# Minibinder mutations at the surface of YbeY

The binder covers a mixed surface on the bacterial endoribonuclease YbeY: a helix bearing aromatic and basic side chains, the neighbouring strands, and a loop with an exposed phenylalanine. The starting design is a 64-residue minibinder with three helices and a C-terminal tail that runs along a target strand.

Target sequence: MPKVQIRNLQRKMVDTEFLGKVASMVLNDNLASRKKKEISIALVDIKRMARLNEKFRRVKEPTDVLAFPLGGEFISTENLLGEVVVSVDKAEEQARERGHSLESELALLTVHGVLHLLGYTDEDEDKRKIMQDKEEKILHFFRIELSSERREINEREKE

Starting binder sequence: DDDDDIDLENLTAEELDALIKRRAKEGKGASFFDILAAKVPDDDEEKNKVIEKFKKKFGISVYQ

Here is the predicted structure of the unmutated complex.
């Protein structure tokens, strides 16, 4: 039984029930055990995201998604895997640029963040491809198809 | 917000989990990481020290 807590902390209407299903699918597809694992997802505005990104990544601008996996003592003694924070404003901007719905973009960012909570990383091309393949698998289940341009942008060409 | 006074340095894993769940149930506007961010000073040198302490205490990584 997946444990997904979603909090909408910003003013735009978002189907949090749908995003909860997306996150649960990622958990179910990637957890071998039926253990009670929990995650938290917060939907925030651009101002809140910029503050978090500055404090934790030392970047003085907002981003679209941040993932905070919990480790050490908390992994060994708690079911909470961590928290994902998504900027709805950035997701809306990116959805317009890429020609798909806000809901599709939010689903992608949710999958991406939850995969990080599960230990996936994207620091090299091989690891990035693995994450992208898993993202596509989950999104395809929900009938969401993204273009190759979406993957290229998601890789942050200006790295 | 009563949670602004929480002693994060002495927080146990169980207390952290309870805090996150309670705030979610109450519909509070801040996630746990917002609470952590509020404790991080603006000075760059002190910011780095506090961030590294929180990373060690909670086993935190940050991904984009």
């Amino acid at each position: 039984m997946p444990k997904v807590q979603i909090r909408n902390l910003q003013r735009k209407m978002v189907d949090t029930e749908f995003l909860g299903k997306v996150a649960s699918m990622v958990l179910n597809d990637n957890l071998a055990s039926r253990k009670k694992k929990e995650i938290s997802i917060a939907l925030v505005d651009i101002k809140r995201m910029a503050r978090l990104n500055e404090k934790f990544r030392r970047v003085k601008e907002p981003t679209d998604v941040l993932a905070f996996p919990l480790g050490g003592e908390f992994i060994s003694t708690e079911n909470l895997l961590g928290e994902v924070v998504v900027s709805v404003d950035k997701a809306e901007e990116q959805a317009r640029e890429r020609g798909h719905s806000l809901e599709s973009e939010l689903a992608l960012l949710t999958v991406h963040g939850v995969l990080h909570l599960l230990g996936y990383t994207d620091e090299d091309e091989d690891k990035r491809k693995i994450m992208q393949d898993k993202e596509e698998k989950i999104l395809h289940f929900f009938r969401i198809e993204l273009s190759s341009e979406r993957r290229e942008i998601n890789e942050r060409e200006k790295e | 917000d009563d949670d602004d006074d929480i002693d994060l340095e002495n927080l146990t894993a169980e207390e952290l989990d309870a805090l996150i769940k309670r705030r979610a149930k109450e519909g509070k506007g801040a996630s746990f990481f917002d609470i952590l961010a509020a404790k991080v000073p603006d000075d760059d040198e002190e910011k780095n020290k506090v961030i590294e302490k929180f990373k060690k205490k909670f086993g935190i990584s940050v991904y984009q």

All structures and binding effects described here come from computation rather than experiment. Each round mutates the current lead, initially the starting design, and is compared with it.

## Round 1: P41→S

P41→S, in the loop after the binder's second helix, leaves predicted affinity about the same. Proline only grazes target K55, whereas serine hydrogen-bonds to it through the backbone. Binder D42 also comes near the like-charged target E54, which may offset the gain. Proline is retained.

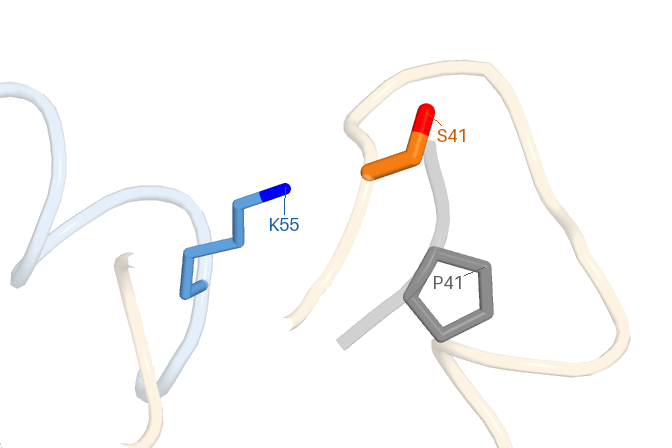
P41→S beside target K55, with the old side chain gray, the new one orange and target residues blue. The close-ups each come from a single predicted structure, whose polar contacts are dashed; the description keeps to bonds found in a majority of the models.

## Round 2: E14→Y and L16→Q

With E14→Y and L16→Q in the first helix, the design is a poorer predicted binder. In the current lead, E14 hardly meets target E78, while L16 rests against target F74. Making that hydrophobic partner polar may be costly, but the variant has no reliable pose to confirm this. Both are discarded.

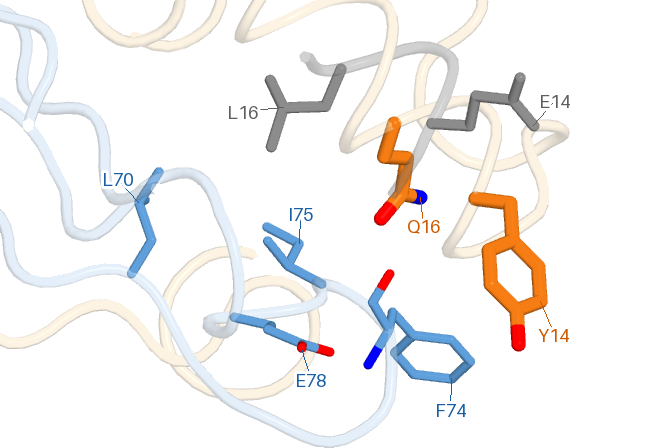
E14→Y and L16→Q near target L70, F74, I75 and E78.

## Round 3: F32→L, F33→A, D34→E and V62→W

Together, F32→L, F33→A and D34→E in the second helix and V62→W in the tail are expected to enhance affinity. The backbones of L32 and A33 hydrogen-bond to target E83. A33 keeps the phenylalanine's contact with target F68, gives up F56 and adds L52. E34 preserves the salt bridge to target R48 and also reaches L52.

W62, like valine, lies against target F56 and F68, and it adds a hydrogen bond to the F56 backbone. Shrinking one side chain while enlarging another may improve the fit around these rings, though no mutation is isolated. This variant becomes the current lead.

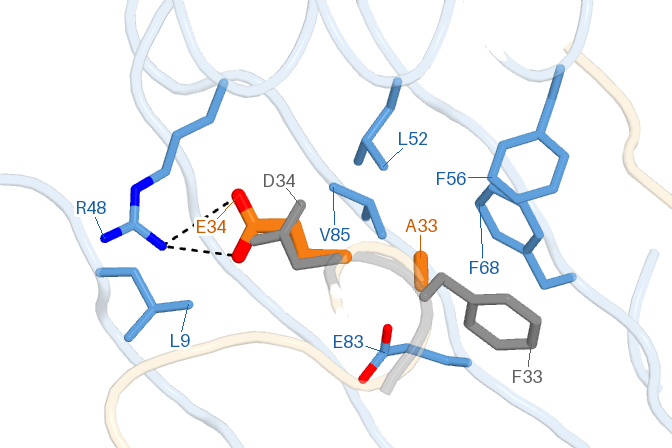
F33→A and D34→E among target R48, L52, F56, F68 and E83.

## Round 4: A13→V, F54→I, K56→E and Q64→M

Predicted affinity falls with A13→V in the first helix, F54→I and K56→E in the third, and Q64→M at the C-terminus. V13 loses alanine's contact with target F74, I54 leaves target F56, and binder position 56 remains peripheral. M64 still touches target R57 but lacks the hydrogen bonds to R57, T63, H112 and H116. Any of these losses could contribute, and the set is dropped.

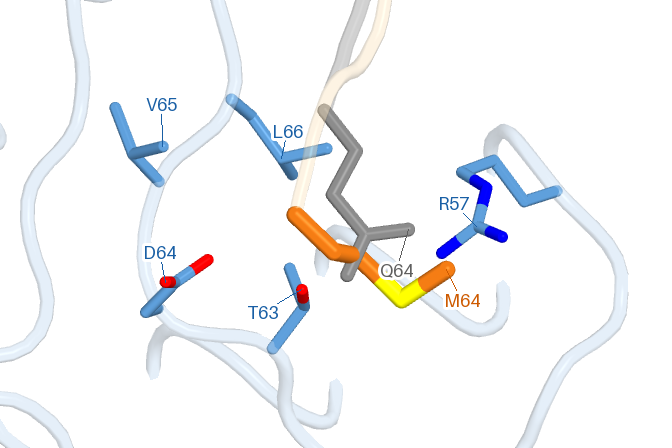
Q64→M near target R57, T63 and D64.

## Round 5: K21→A, A30→V, K47→E and I51→T

The combination of K21→A, A30→V, K47→E and I51→T is inferior by the score. Positions 21, 30 and 47 have little or no target contact before or after. In the third helix, the smaller, polar T51 loses isoleucine's contact with target F56, and binder F54 disengages too. Poorer coverage of that ring is a plausible cause. The current lead stands.

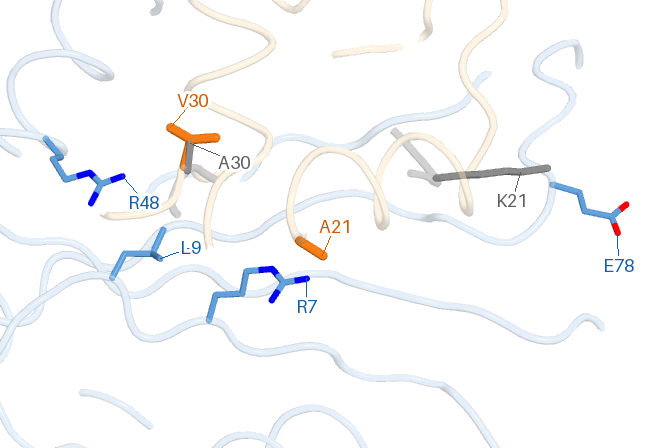
A30→V and K21→A with target R7, L9, R48 and E78.

## Round 6: K47→R

The modelled interaction gets stronger with K47→R in the third helix. Lysine only skims the target, but arginine hydrogen-bonds to the backbone of target K55 and F56 and lies along R58. Its guanidinium group suits backbone carbonyls, and a new salt bridge from binder D44 to target R58 may ease the crowding of positive charges. R47 is carried forward.

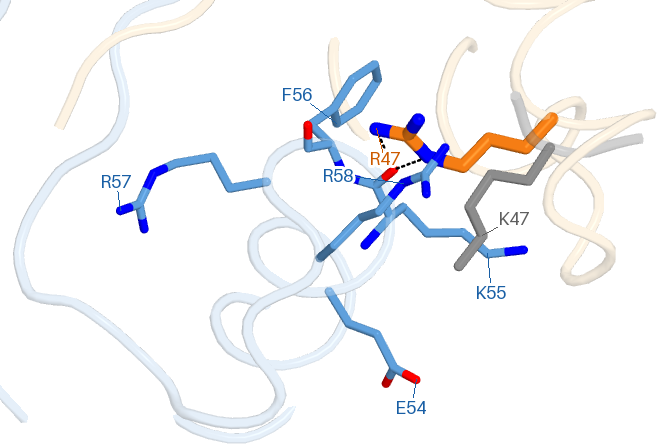
K47→R beside target K55, F56 and R58.

## Round 7: D44→V and Q64→R

D44→V with Q64→R makes no appreciable difference to predicted affinity. Valine removes the third helix's salt bridge to target R58. The terminal arginine forms one with target D64, reaches I153 and keeps the backbone bonds to H112 and H116. Gain and loss may cancel, and neither mutation is kept.

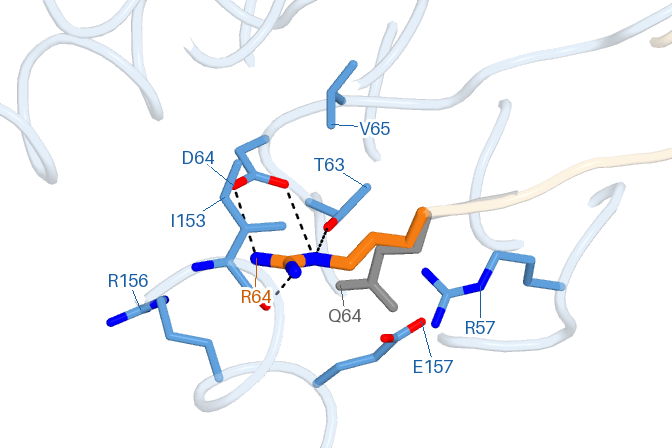
Q64→R near target R57, T63, D64 and I153.

## Round 8: A13→F, V40→N, F58→L and S61→F

Predicted affinity falls sharply with A13→F, V40→N, F58→L and S61→F. All alter interface positions: binder A13 and F58 contact target F74, V40 lies against target K55 and F56, and S61 pairs with the backbone of target P69. The variant cannot be placed with confidence, so the cause is unresolved. It is set aside.

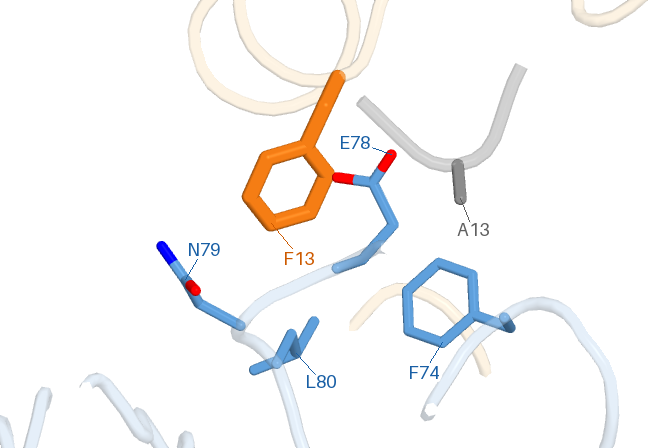
A13→F near target F74, E78 and L80, with the variant laid onto the earlier design's pose.

## Round 9: D42→N

After the loop mutation D42→N, the modelled interaction is essentially unchanged. A hydrogen bond to target K55 replaces the salt bridge, suggesting that a neutral polar partner suffices here. The current lead keeps aspartate.

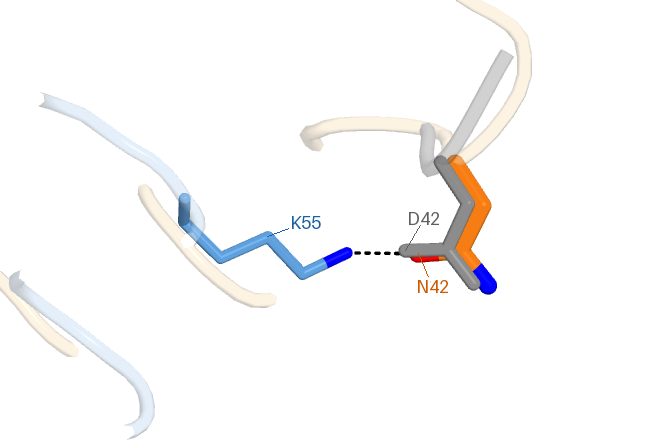
D42→N beside target K55.

## Round 10: E14→D and A33→V

E14→D with A33→V gives a comparable predicted binder. The shorter D14 eases a like-charge approach to target E78. V33 keeps alanine's contacts and also presses against target E83, while binder L32 stops doing so and the salt bridge from binder D44 to target R58 disappears. Valine appears tolerated, but the pair is not adopted.

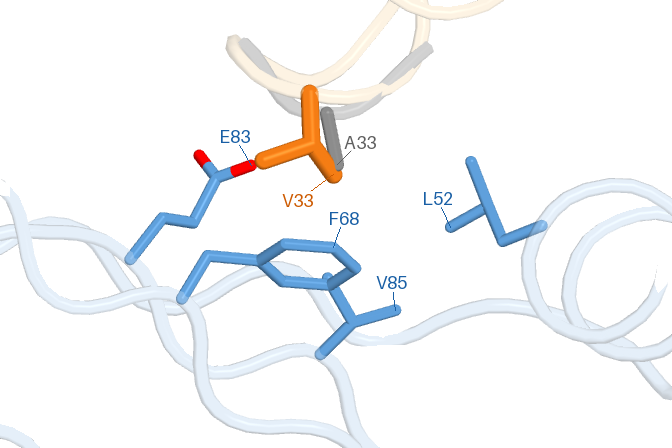
A33→V among target L52, F68, E83 and V85.

## Round 11: G29→Q and F58→Y

G29→Q with F58→Y yields a better predicted binder. In the loop before the second helix, Q29 keeps the backbone bond to target R48 and adds a side chain against L9. At the end of the third helix, Y58 preserves the contact with target F74 and the backbone bond to G71. The L9 contact may help, but the two effects are not separated. Both enter the current lead.

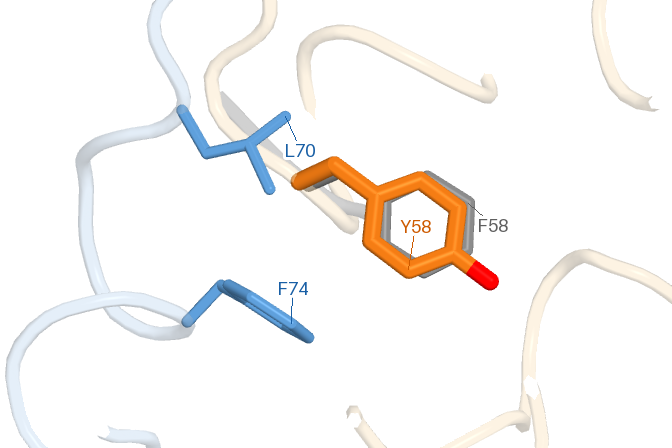
F58→Y beside target L70 and F74.

## Round 12: D17→E and S61→K

D17→E and S61→K are jointly expected to reduce affinity. In the first helix, E17 trades a salt bridge with target R7 for contact with L80. In the tail, K61 still touches target P69 but loses the backbone hydrogen bond to it. Either lost polar link could matter, and both mutations are rejected.

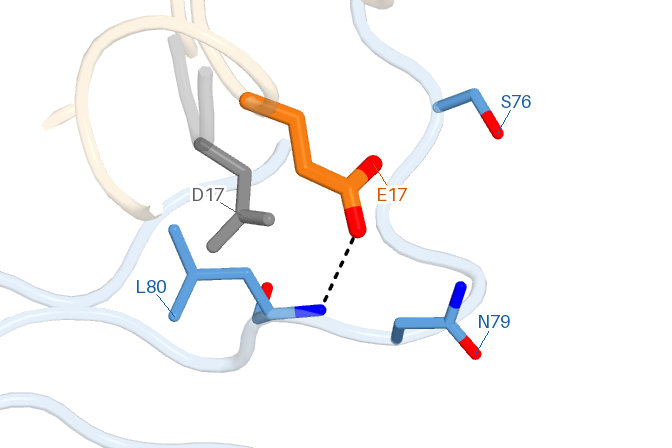
D17→E near target S76, N79 and L80, with the old binder laid onto the new pose.

## Round 13: S31→D

The modelled interaction gets weaker with S31→D, just before the second helix. Serine hydrogen-bonds to target E83. Aspartate bonds to it through the backbone and gains a salt bridge to target R7, but puts negative charge beside E83. Binder Q29 also loses its bond to target R48, and binder E34 leaves L52. Repulsion and local rearrangement probably outweigh the gain, so serine stays.

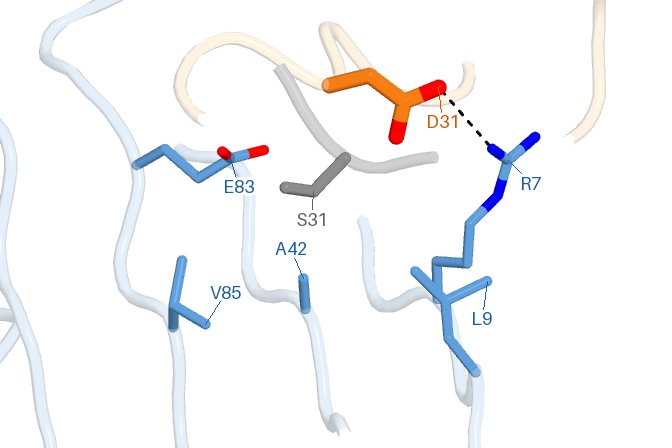
S31→D near target R7, L9 and E83.

## Round 14: A24→L

A24→L, in the first helix, is inferior by the score. Alanine has no stable target contact, and leucine reaches target R7. However, binder A13 leaves target E78, and binder R47 loses its bond to the target F56 backbone. The added bulk may unsettle the wider fit, and it is not kept.

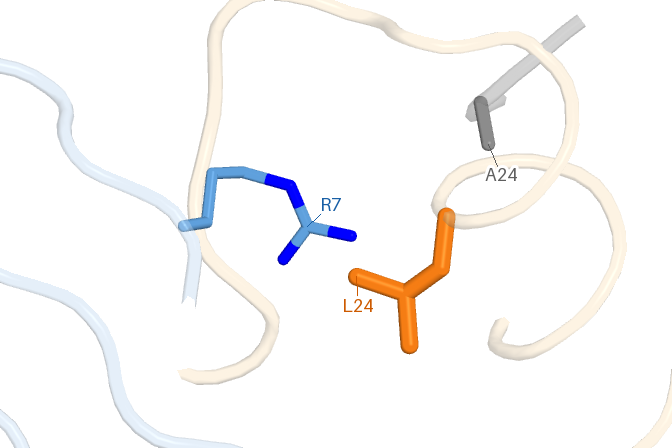
A24→L beside target R7, with the old binder laid onto the new pose.

## Round 15: A30→F

The loop mutation A30→F is expected to reduce affinity greatly. Both residues merely brush target R7 and L9. Elsewhere, binder Y58 loses its backbone bond to target G71, although other contacts form. The contacts do not readily explain so large a drop. Alanine remains.

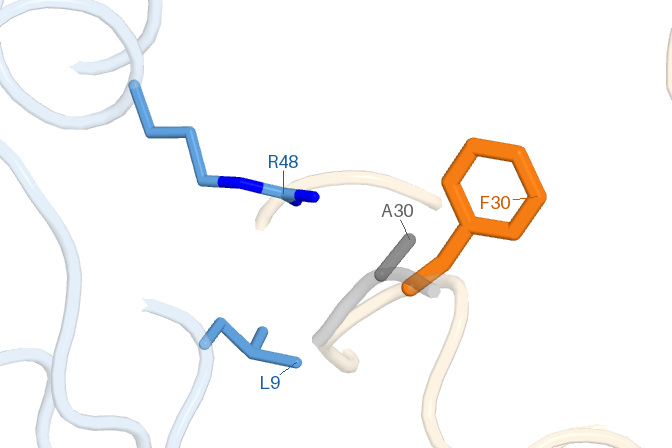
A30→F near target L9 and R48.

## Round 16: S31→F

With S31→F, predicted affinity falls. The ring lodges among target L9, A42, V44, L52, E83 and V85, but serine's hydrogen bond to E83 is gone. As with aspartate, binder Q29 loses its bond to target R48 and binder E34 leaves L52. The site seems to favor a small, neutral hydrogen-bonding residue, and serine is retained.

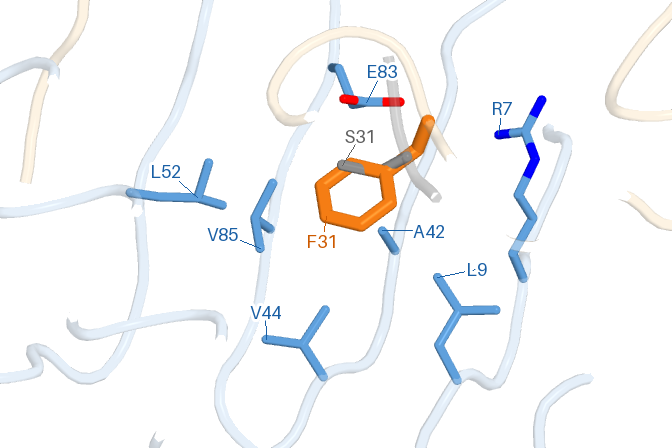
S31→F among target L9, A42, V44, L52, E83 and V85.

## Round 17: Y58→V

Y58→V makes a poorer predicted binder. Valine touches target P69 and L70 as well as F74, but the backbone bond to G71 is lost. An aromatic side chain may better hold this helix end against the target loop. The current lead keeps tyrosine.

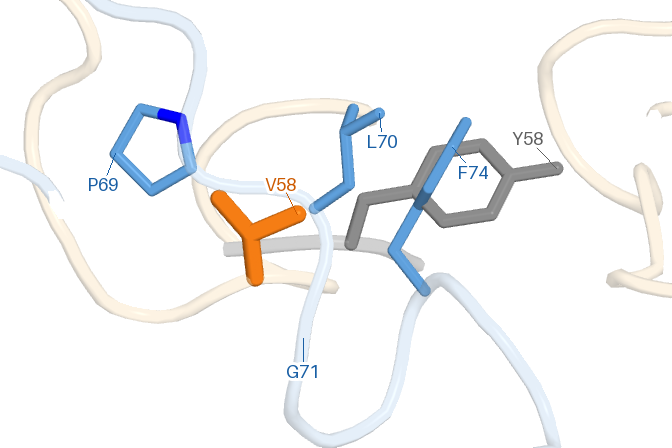
Y58→V near target P69, L70, G71 and F74, with the old binder laid onto the new pose.

## Round 18: L11→F and L32→E

The modelled interaction gets much weaker with L11→F and L32→E. Ahead of the first helix, F11 loses leucine's faint contact with target F74. E32 gains a salt bridge to target R7 but sets an acid against E83. The pose shifts, and binder Y58 releases target G71 and F74. Either mutation could drive this, and both are discarded.

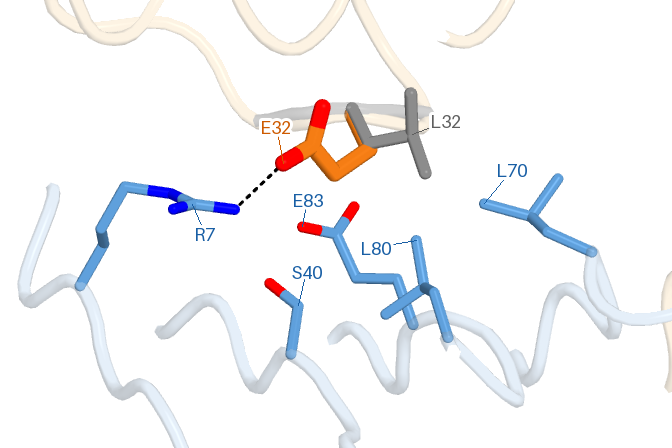
L32→E near target R7, L70, L80 and E83.

## Round 19: L36→F and Q64→A

Predicted affinity rises substantially with L36→F and Q64→A. In the second helix, F36 touches target F56 only lightly, as leucine does. A64 gives up the side-chain hydrogen bonds to target R57 and T63, yet keeps contact with R57 and the backbone bonds to H112 and H116. Binder L16 and V40 regain target F74 and F56, respectively. These changes do not clearly account for the size of the gain or assign it to either mutation. Both are kept.

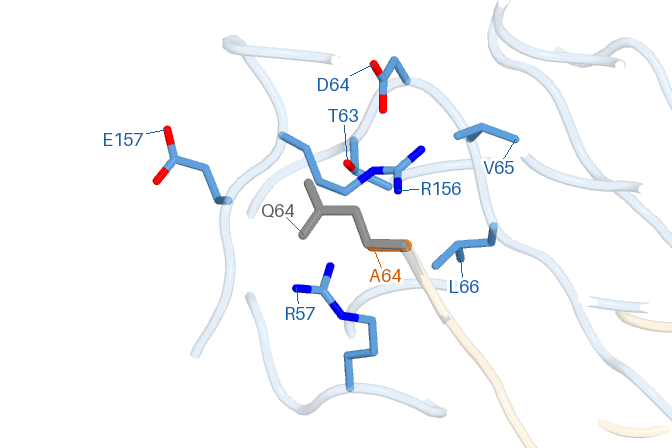
Q64→A near target R57, T63 and D64.

## The final design

The round 19 variant is the best overall, a far better predicted binder than the starting design, with a confidently modelled interface. It carries G29→Q, F32→L, F33→A, D34→E, L36→F, K47→R, F58→Y, V62→W and Q64→A.

Final binder sequence: DDDDDIDLENLTAEELDALIKRRAKEGKQASLAEIFAAKVPDDDEERNKVIEKFKKKYGISWYA

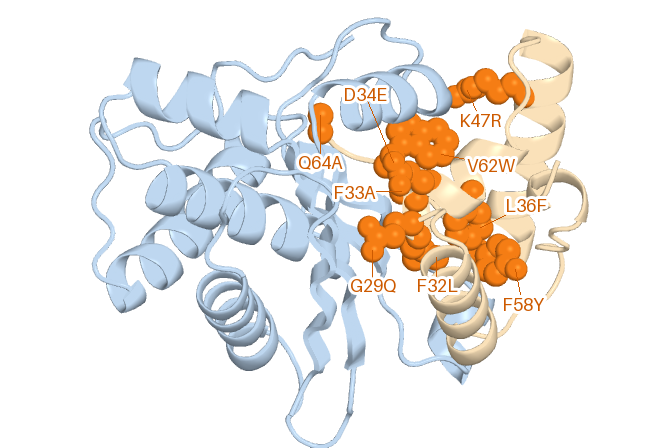
The final complex, with the target pale blue, the binder pale orange and side chains that differ from the start as orange spheres.

## What the target wants from a binder

The predictions favor hydrophobic coverage of the target's exposed rings. Binder A37, V40, I51 and W62 surround target F56, a small residue at binder 33 meets F68, and binder L16 and an aromatic at 58 cover F74.

They also favor well-placed polar groups: binder S31 at target E83, D17 at R7, E34 at R48, and R47 at the backbone of K55 and F56. Backbone bonds from binder 58–64 to target G71, P69, A67, H112 and H116 appear worth preserving, with alanine sufficient at the terminus.

The predictions disfavor bulk at binder 24, 30 and 31 and acids beside target E83. Polar replacements at binder 16 and 51 are also suspect, though each is tested only in combination. An extra contact does not raise predicted affinity reliably when existing hydrogen bonds are lost along with it.